# Side-chain replacements in a nanobody modelled against a plant Trm112p-like protein

A surface that mixes oily side chains, charged groups and exposed backbone poses a chemical problem: a binder must cover the nonpolar parts without stripping water from polar groups that it cannot then pair. The site examined here, formed by helices and loops of a Trm112p-like protein from flowering plants (Mesangiospermae), was such a surface. The binder was a nanobody (VHH) of 123 residues. All structures and binding outcomes were computed, and none was measured.

Target sequence: MRLFTHNMLSSNIKGVSNGFPLRIEVEQVLEKQVDFNPDFVKNLFPKLEWKALVDGARTLGYAELPEEADSSMLESEEFLRKVHHALLELHLEEGALTCPETGRKFPVTKGIPNMLLHEDEV

Starting binder: QVQLQESGGGLVQPGGSLRLSCAASGDYFNVFVPGWYRQAPGHQRELVAVKINANSERYTESVKGRFTISRDNARKMVYLQMNSLKPEDTAVYYCNALIVQYIYGEDEFYDYWGQGTQVTVSS

Folding the sequences together gives this model.
Amino acid sequence: MRLFTHNMLSSNIKGVSNGFPLRIEVEQVLEKQVDFNPDFVKNLFPKLEWKALVDGARTLGYAELPEEADSSMLESEEFLRKVHHALLELHLEEGALTCPETGRKFPVTKGIPNMLLHEDEV
Amino acid sequence: QVQLQESGGGLVQPGGSLRLSCAASGDYFNVFVPGWYRQAPGHQRELVAVKINANSERYTESVKGRFTISRDNARKMVYLQMNSLKPEDTAVYYCNALIVQYIYGEDEFYDYWGQGTQVTVSS
Repeated sequence: MRLFTHNMLSSNIKGVSNGFPLRIEVEQVLEKQVDFNPDFVKNLFPKLEWKALVDGARTLGYAELPEEADSSMLESEEFLRKVHHALLELHLEEGALTCPETGRKFPVTKGIPNMLLHEDEV
Repeated sequence: QVQLQESGGGLVQPGGSLRLSCAASGDYFNVFVPGWYRQAPGHQRELVAVKINANSERYTESVKGRFTISRDNARKMVYLQMNSLKPEDTAVYYCNALIVQYIYGEDEFYDYWGQGTQVTVSS
């Protein structure tokens, strides 16, 4: 699972009002190169939950994102490369995603989160 | 094959209401940032409403207070409730979303559009 996907995932458990961001538990992280696409990063930036991306990246072992960001930083290739790396090149391969409100754990196996809910959770 | 399918368009009198629905079908992991766009003849396609996350929506100014975007994750549906319709709301309405699929164990991202549904507001 890449941080792009994590940034847009929430817990959908019945009665949860604040199921974002999911807490990341790491067992294995892989890094894989992706061809740099600055236009993709620029177009995605206004849709990102920035704090969740920074915290998620740190959890996966990447601490080079600034605490705060705005659209003026999109003129920096260095900034765009950092965002690209965090979003697309870090993979949670084994671990879990945990609902911040309920503590419900969603396992991640072979890079795929299992987001299935039990009957009483819907 | 992933598909977005709109429904609920039609002819309505000024002041009337319509509810548009968008269903995502096919083999996918999730639907992110669903939204509604519209295009009138001779105009560019414009944003109407987008559901950024569970607590965040954006609307174009001309529809604020009249239109409401909502999402039902259990049914995999996105809705646009359109109230107090005006002749200037006449357009083809398109559902859009970022669709995530797992391909060879990796999350891949695709921008998907529905085919459009006609909304006509006329006396």

Residues were numbered sequentially along each chain, without an antibody numbering scheme. Every replacement was made in the binder, and each candidate was built from and compared with the running best, initially the starting design.

In that design, the binder's third complementarity-determining region (CDR3) supplied most of the contacts. Its D107, E108 and F109 gathered around target R2, E106 paired with target K32, L98 lay against target F4, and Y102 reached target G111 to P113. In CDR1, binder V33 touched target M8.

## Y102F + D107L

For Y102F + D107L, the predicted call was much worse. Binder D107 had formed a salt bridge and backbone hydrogen bonds with target R2, along with a hydrogen bond to target T5. Leucine, which has no charge or polar side-chain atoms, instead lay against target F40 in a shifted pose. Binder F102, lacking the tyrosine hydroxyl, lost the hydrogen bond to the backbone of target G111 and moved to target R2. New CDR2 contacts apparently did not compensate, and the starting design was retained.

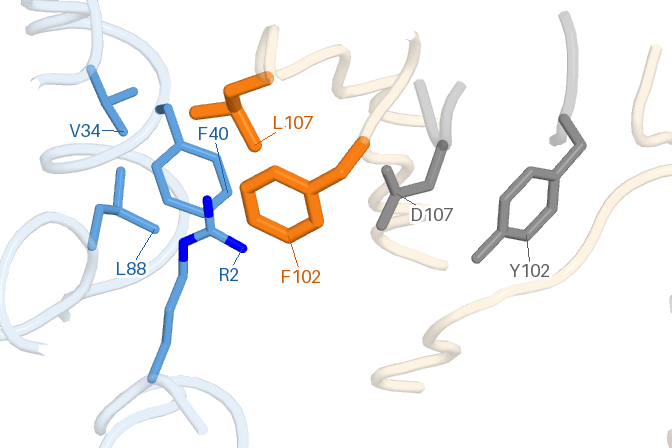
D107L and Y102F near target R2, V34, F40 and L88, with the old binder laid onto the new pose (old side chains gray, new ones orange, target residues blue). Dashes in these pictures mark polar contacts in a single prediction; the text counts only contacts that most of the models share.

## F29W + Y102P + D107V + E108D

According to the structural model, F29W + Y102P + D107V + E108D greatly decreased binding. The complex could not be placed reliably, so only the former contacts could guide interpretation. Valine removed one acidic partner of target R2, and aspartate shortened the other. Proline removed the ring that had covered target I112 and P113, while tryptophan enlarged a CDR1 residue at the interface margin. Any of these could have contributed, and none was kept.

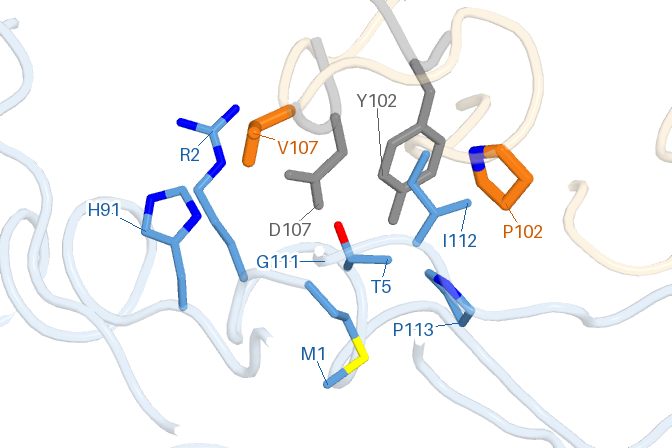
D107V and Y102P with target M1, R2, T5, H91 and G111 to P113.

## E106Q + D107Y

E106Q + D107Y, applied to this binder, yielded a far looser predicted binder, with no dependable docking geometry. Both replacements neutralized CDR3 carboxylates, which had paired with target K32 and R2, respectively. Glutamine and tyrosine can form hydrogen bonds but not salt bridges, so lost charge complementarity was a plausible cause. The pair was discarded.

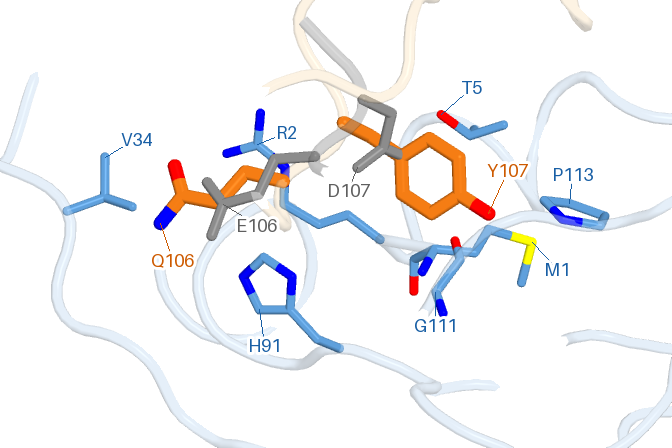
D107Y and E106Q laid onto the earlier design's pose, near target M1, R2, T5 and H91.

## D107Y + F109M

The binder carrying D107Y + F109M was predicted to underperform the running best by a wide margin. Its orientation on the target was unresolved. Besides removing the aspartate, it exchanged the flat ring that had rested on target R2 and F4 for a flexible chain. The recurrence of D107Y cast suspicion on that replacement without clearing F109M, and neither was adopted.

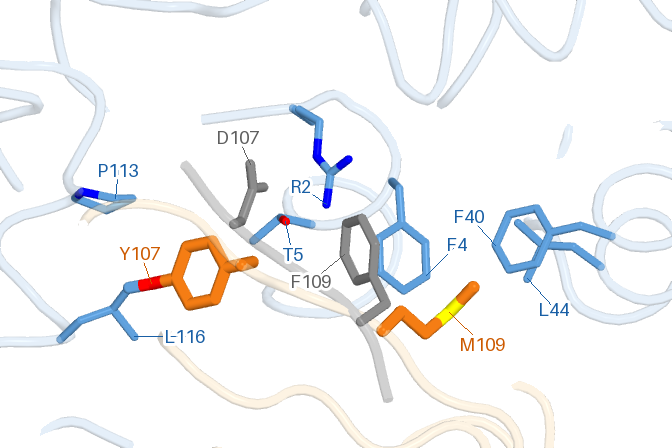
D107Y and F109M with target R2, F4, T5, F40 and L44.

## F29I + F109Y

F29I + F109Y merited a look because it left predicted binding about where it had been. Binder Y109 preserved the ring's contacts with target R2 and F4, extended to target M8 and L88, and hydrogen-bonded to target T5. In CDR1, I29 made no persistent contact where phenylalanine had grazed target P113 and M115. Tyrosine thus seemed tolerated at binder position 109, but the richer contacts brought no net gain, and the starting design remained the running best.

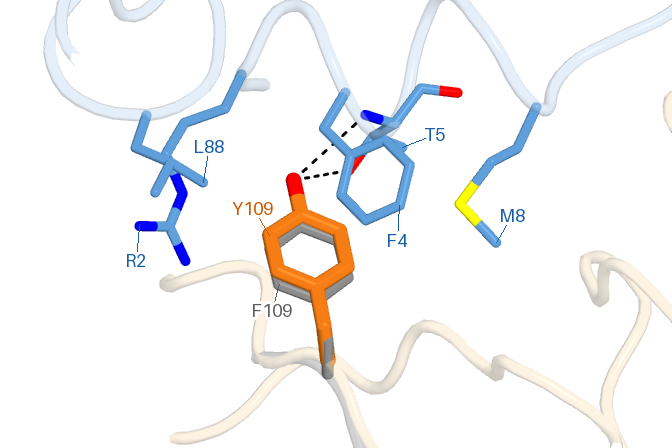
F109Y with target R2, F4, T5, M8 and L88.

## F29I + Y102K + G105I + F109L

The computed call on F29I + Y102K + G105I + F109L was much worse. No trustworthy pose emerged, although binder D107 was intact. The rings contacting target I112 and F4 were both removed, and a positive charge entered a loop that faced basic target residues. Isoleucine also added bulk where binder G105 had skirted target K110 and I112. These liabilities could not be separated, and the candidate was dropped.

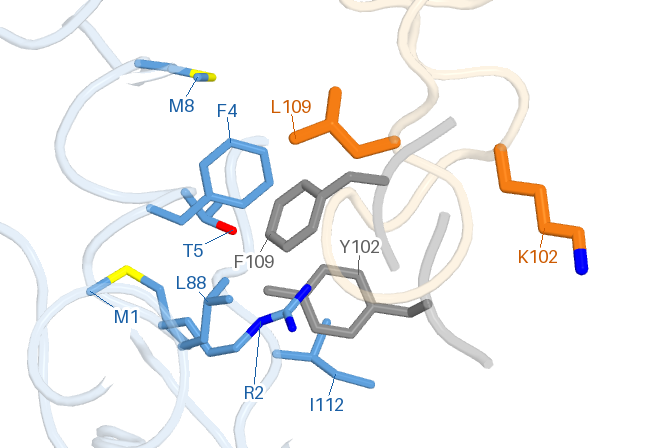
F109L and Y102K with target M1, R2, F4, T5, L88 and I112.

## Y102L + D107H

In the structural model, Y102L + D107H sharply decreased binding, and the binder's placement was uncertain. Leucine retained nonpolar character but could not reproduce the tyrosine's hydrogen bond to target G111. Histidine, although polar, is larger than aspartate and mostly neutral, which probably made it a poor partner for target R2. The running best was unchanged.

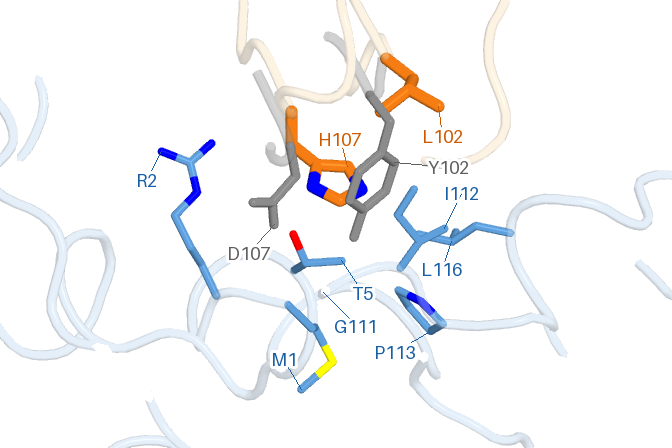
D107H and Y102L with target M1, R2, T5 and G111 to P113.

## F32Y + V33I + D107L + F109Y

Applying F32Y + V33I + D107L + F109Y gave a much looser predicted binder that lacked a well-defined pose. The CDR1 changes were modest: binder F32 had made no stable contact, and isoleucine added one carbon to the valine touching target M8. Since F109Y had been tolerated earlier, losing the aspartate beside target R2 was the likeliest explanation, though not an isolated one. Nothing was carried forward.

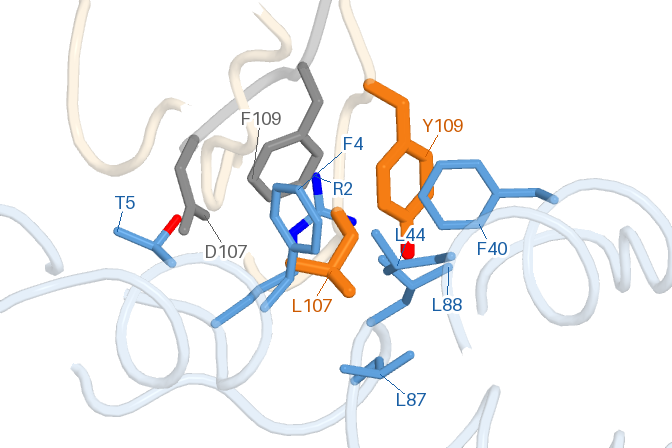
D107L and F109Y laid onto the earlier design's pose, near target R2, F4, T5, F40 and L88.

## G105P + F109R

With G105P + F109R, the binder fell far short of the running best in predicted binding. The model offered no credible arrangement of the complex. Proline restricts the backbone where glycine frees it, and may have distorted the turn preceding the acidic CDR3 residues. Arginine put a positive charge where a ring had met target R2 and F4, inviting repulsion from the former. Both replacements were set aside.

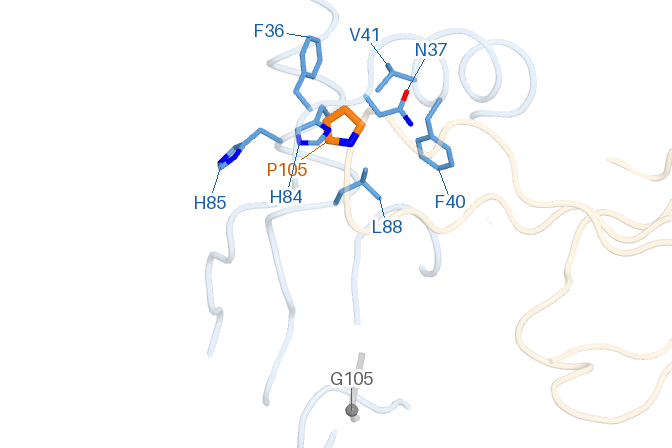
G105P laid onto the earlier design's pose, near target F36, N37, F40, H84 and L88.

## F29S + V31T

F29S + V31T merited a look because it improved predicted binding. Binder V31 had made no lasting contact, whereas threonine, similar in shape but more polar, settled against target M8 and L9. Binder S29 gave up the phenylalanine's marginal contacts, and binder V100 gained one with target F4. Better seating of CDR1 on this nonpolar patch was a reasonable inference, although neither replacement could be credited alone. This candidate became the running best.

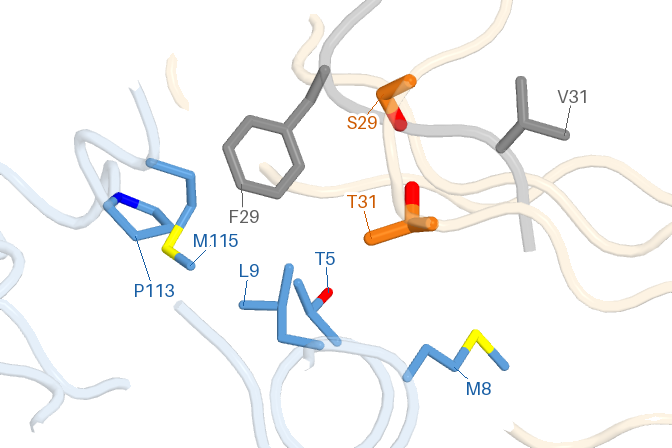
V31T and F29S with target T5, M8, L9, P113 and M115.

## N55A + D107H

For N55A + D107H, the predicted call was much worse, with no reliable bound geometry. Alanine could not supply the hydrogen bond from binder N55, in CDR2, to the backbone of target S17. Histidine again displaced the aspartate that engaged target R2 and T5, a loss that the revised CDR1 apparently could not offset. The running best stood.

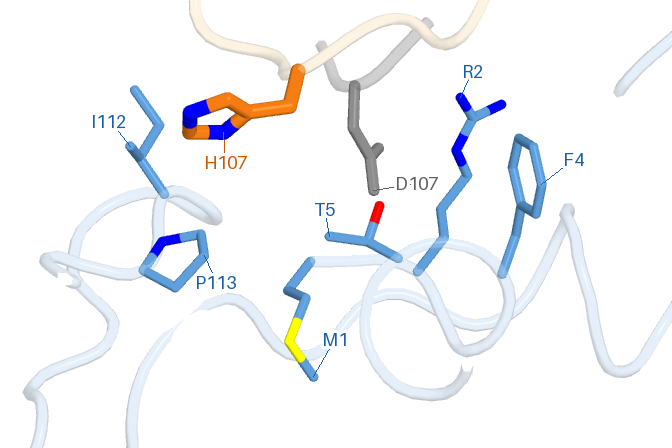
D107H with target M1, R2, F4, T5, I112 and P113.

## N55Y + V100L

According to the structural model, N55Y + V100L increased binding. Where asparagine had bonded to target S17, binder Y55 lay along target S10 and S17 to F20 and hydrogen-bonded to the backbone of target S11 and G19. Binder L100 only brushed target T5 and M8, which valine had contacted more closely along with target F4. Binder N53 gained a hydrogen bond to the backbone of target N7, while framework Y37 lost its hold on target K47.

The contacts pointed to the tyrosine, whose ring and hydroxyl suit a loop with exposed backbone, but it was not tested alone. Both replacements entered the running best.

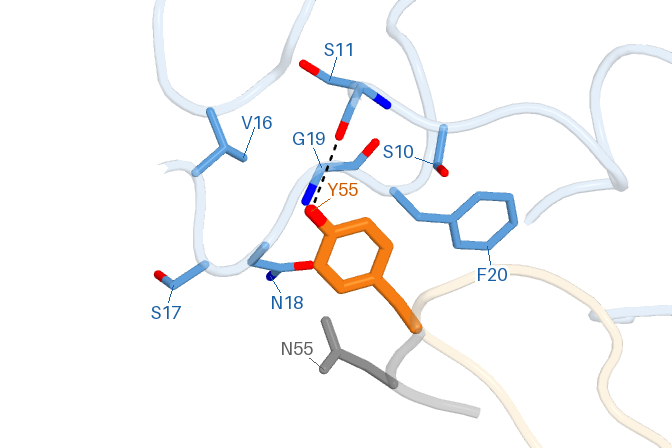
N55Y with target S10, S11 and V16 to F20.

## I52D + E108W

I52D + E108W, applied to this binder, yielded a far looser predicted complex. Binder I52 had rested against target K47, L48 and E49; aspartate gave up that packing and brought a negative charge close to E49. Binder W108 scarcely reached target R2, with which glutamate had formed a salt bridge. Although binder D107 regained its own salt bridge to that arginine, both changes looked electrostatically unfavorable, and neither was retained.

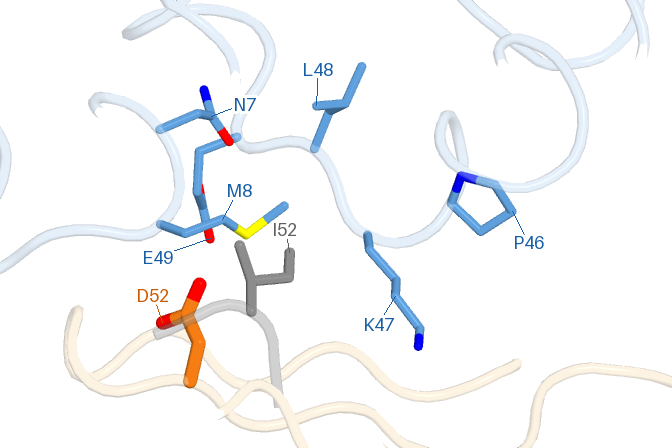
I52D with target N7, M8 and P46 to E49.

## V33F + R58I + Y102M + E106S

The binder carrying V33F + R58I + Y102M + E106S was computed to underperform the running best severely, and its pose was indeterminate. Phenylalanine may have been too large for the valine's place against target M8 and K47. Isoleucine could not replace the arginine's hydrogen bonds to the backbone of target P46 and L48. Methionine removed the ring on target I112, and serine removed the charge paired with target K32. No single cause could be assigned, and the set was rejected.

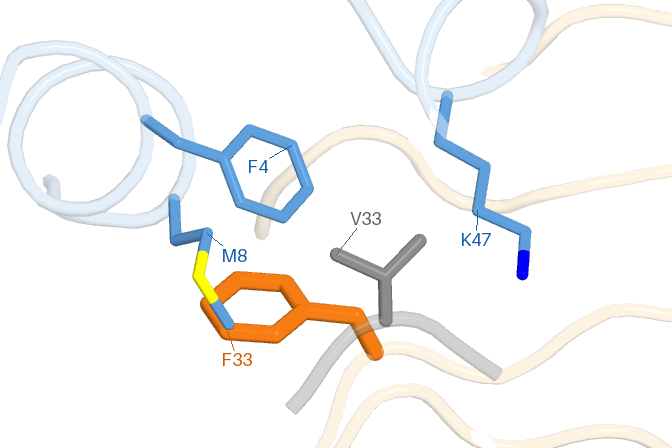
V33F laid onto the earlier design's pose, with target F4, M8 and K47.

## I52T + Y55H + R58S + L100M

I52T + Y55H + R58S + L100M merited a look because it strongly impaired predicted binding. Binder T52 hydrogen-bonded to target E49 but no longer covered target K47 and L48. Binder H55 kept none of the tyrosine's stable loop contacts, and S58 was apparently too short to bond to the target backbone at P46 and L48. Binder M100 remained peripheral. Erosion of the CDR2 interface probably dominated, and the running best was kept.

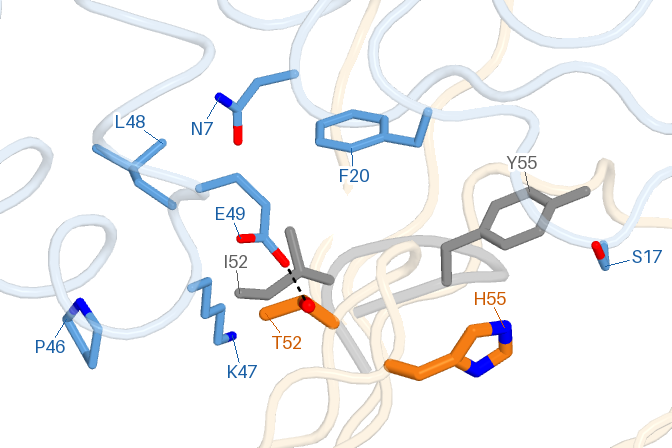
Y55H and I52T with target N7, S17, F20 and P46 to E49.

## T31M + I52R + Y55F + D107Y

The computed call on T31M + I52R + Y55F + D107Y was much worse. In a shifted pose, binder R52 formed a salt bridge with target E49 and hydrogen bonds to target N7 and K47. However, binder M31 lost contact with target M8, and F55, lacking the hydroxyl, touched only target S17. Binder Y107 left target R2 for target I112, L116 and L117. The new charge pair seemingly could not repay these losses, and the candidate was not adopted.

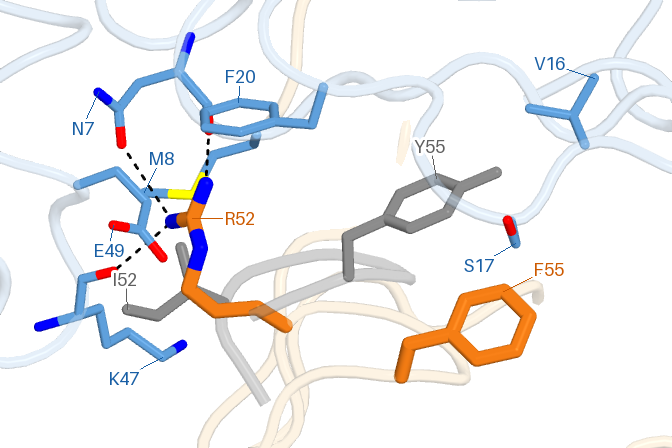
I52R and Y55F with target N7, M8, S17, F20, K47 and E49.

## Y28F + P34A + R58K + L98I

According to the structural model, Y28F + P34A + R58K + L98I increased binding. Binder positions 28 and 34 had no persistent target contact before or after. Binder K58 kept the hydrogen bond to the backbone of target L48 but not P46, and I98 stayed against target F4 and K47 but left L44. Elsewhere, binder V33 reached target F4 and Y37 recovered its hydrogen bond to target K47, while binder D111 lost its salt bridge to that lysine.

The replaced residues' own contacts did not explain the gain, which may have reflected a subtle reseating of the loops. All the replacements were carried forward.

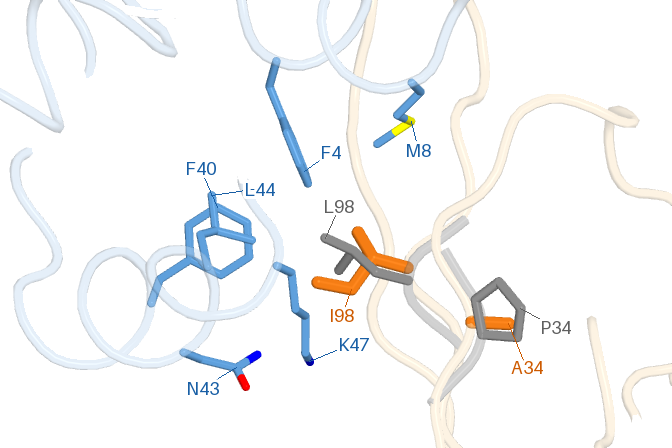
L98I and P34A with target F4, M8, F40, N43, L44 and K47.

## Resulting design

The overall best carried Y28F + F29S + V31T + P34A + N55Y + R58K + L98I + V100L. It was predicted to bind far better than the starting design, and its interface was modelled with confidence.

Final binder: QVQLQESGGGLVQPGGSLRLSCAASGDFSNTFVAGWYRQAPGHQRELVAVKINAYSEKYTESVKGRFTISRDNARKMVYLQMNSLKPEDTAVYYCNAIILQYIYGEDEFYDYWGQGTQVTVSS

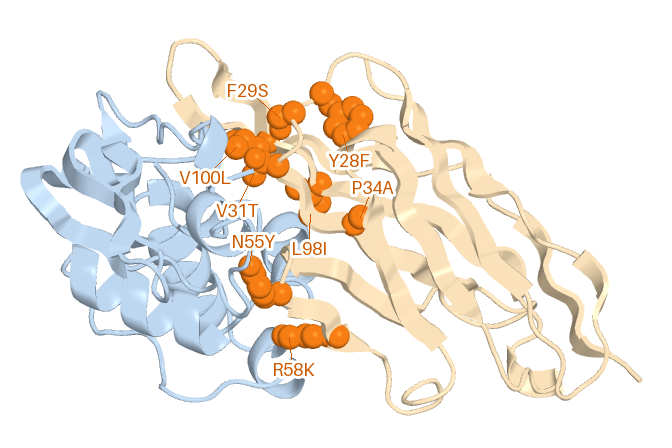
The whole final complex, with the target pale blue, the binder pale orange and side chains that differ from the start as orange spheres.

## What the target wanted from a binder

The predictions favored an acidic CDR3 facing the target's basic residues, with binder D107 hydrogen-bonded to target R2 and T5, E108 paired with target R2, and E106 paired with target K32. Every candidate lacking D107 fared far worse in the model, although each also carried other replacements.

Around target F4 and M8, the predictions favored compact side chains at binder T31, V33 and I98, with phenylalanine or tyrosine at binder position 109. They also favored keeping binder Y102 against target I112.

In CDR2, the preferred pattern was tyrosine at binder position 55 for the target loop from S10 to F20, nonpolar I52 against target K47 to E49, and a long hydrogen-bond donor, lysine or arginine, at binder position 58. Framework Y37 and CDR3 N96 supplied hydrogen bonds to target K47.

With the caveat that replacements were always tested in groups, the predictions argued against removing the CDR3 charges or aromatic rings, placing an acid beside target E49 or a base beside target R2, and replacing binder G105 with a bulky or rigid residue. Additional contacts alone did not guarantee better predicted binding; the favored candidates adjusted the surrounding surface while leaving the acidic CDR3 segment intact.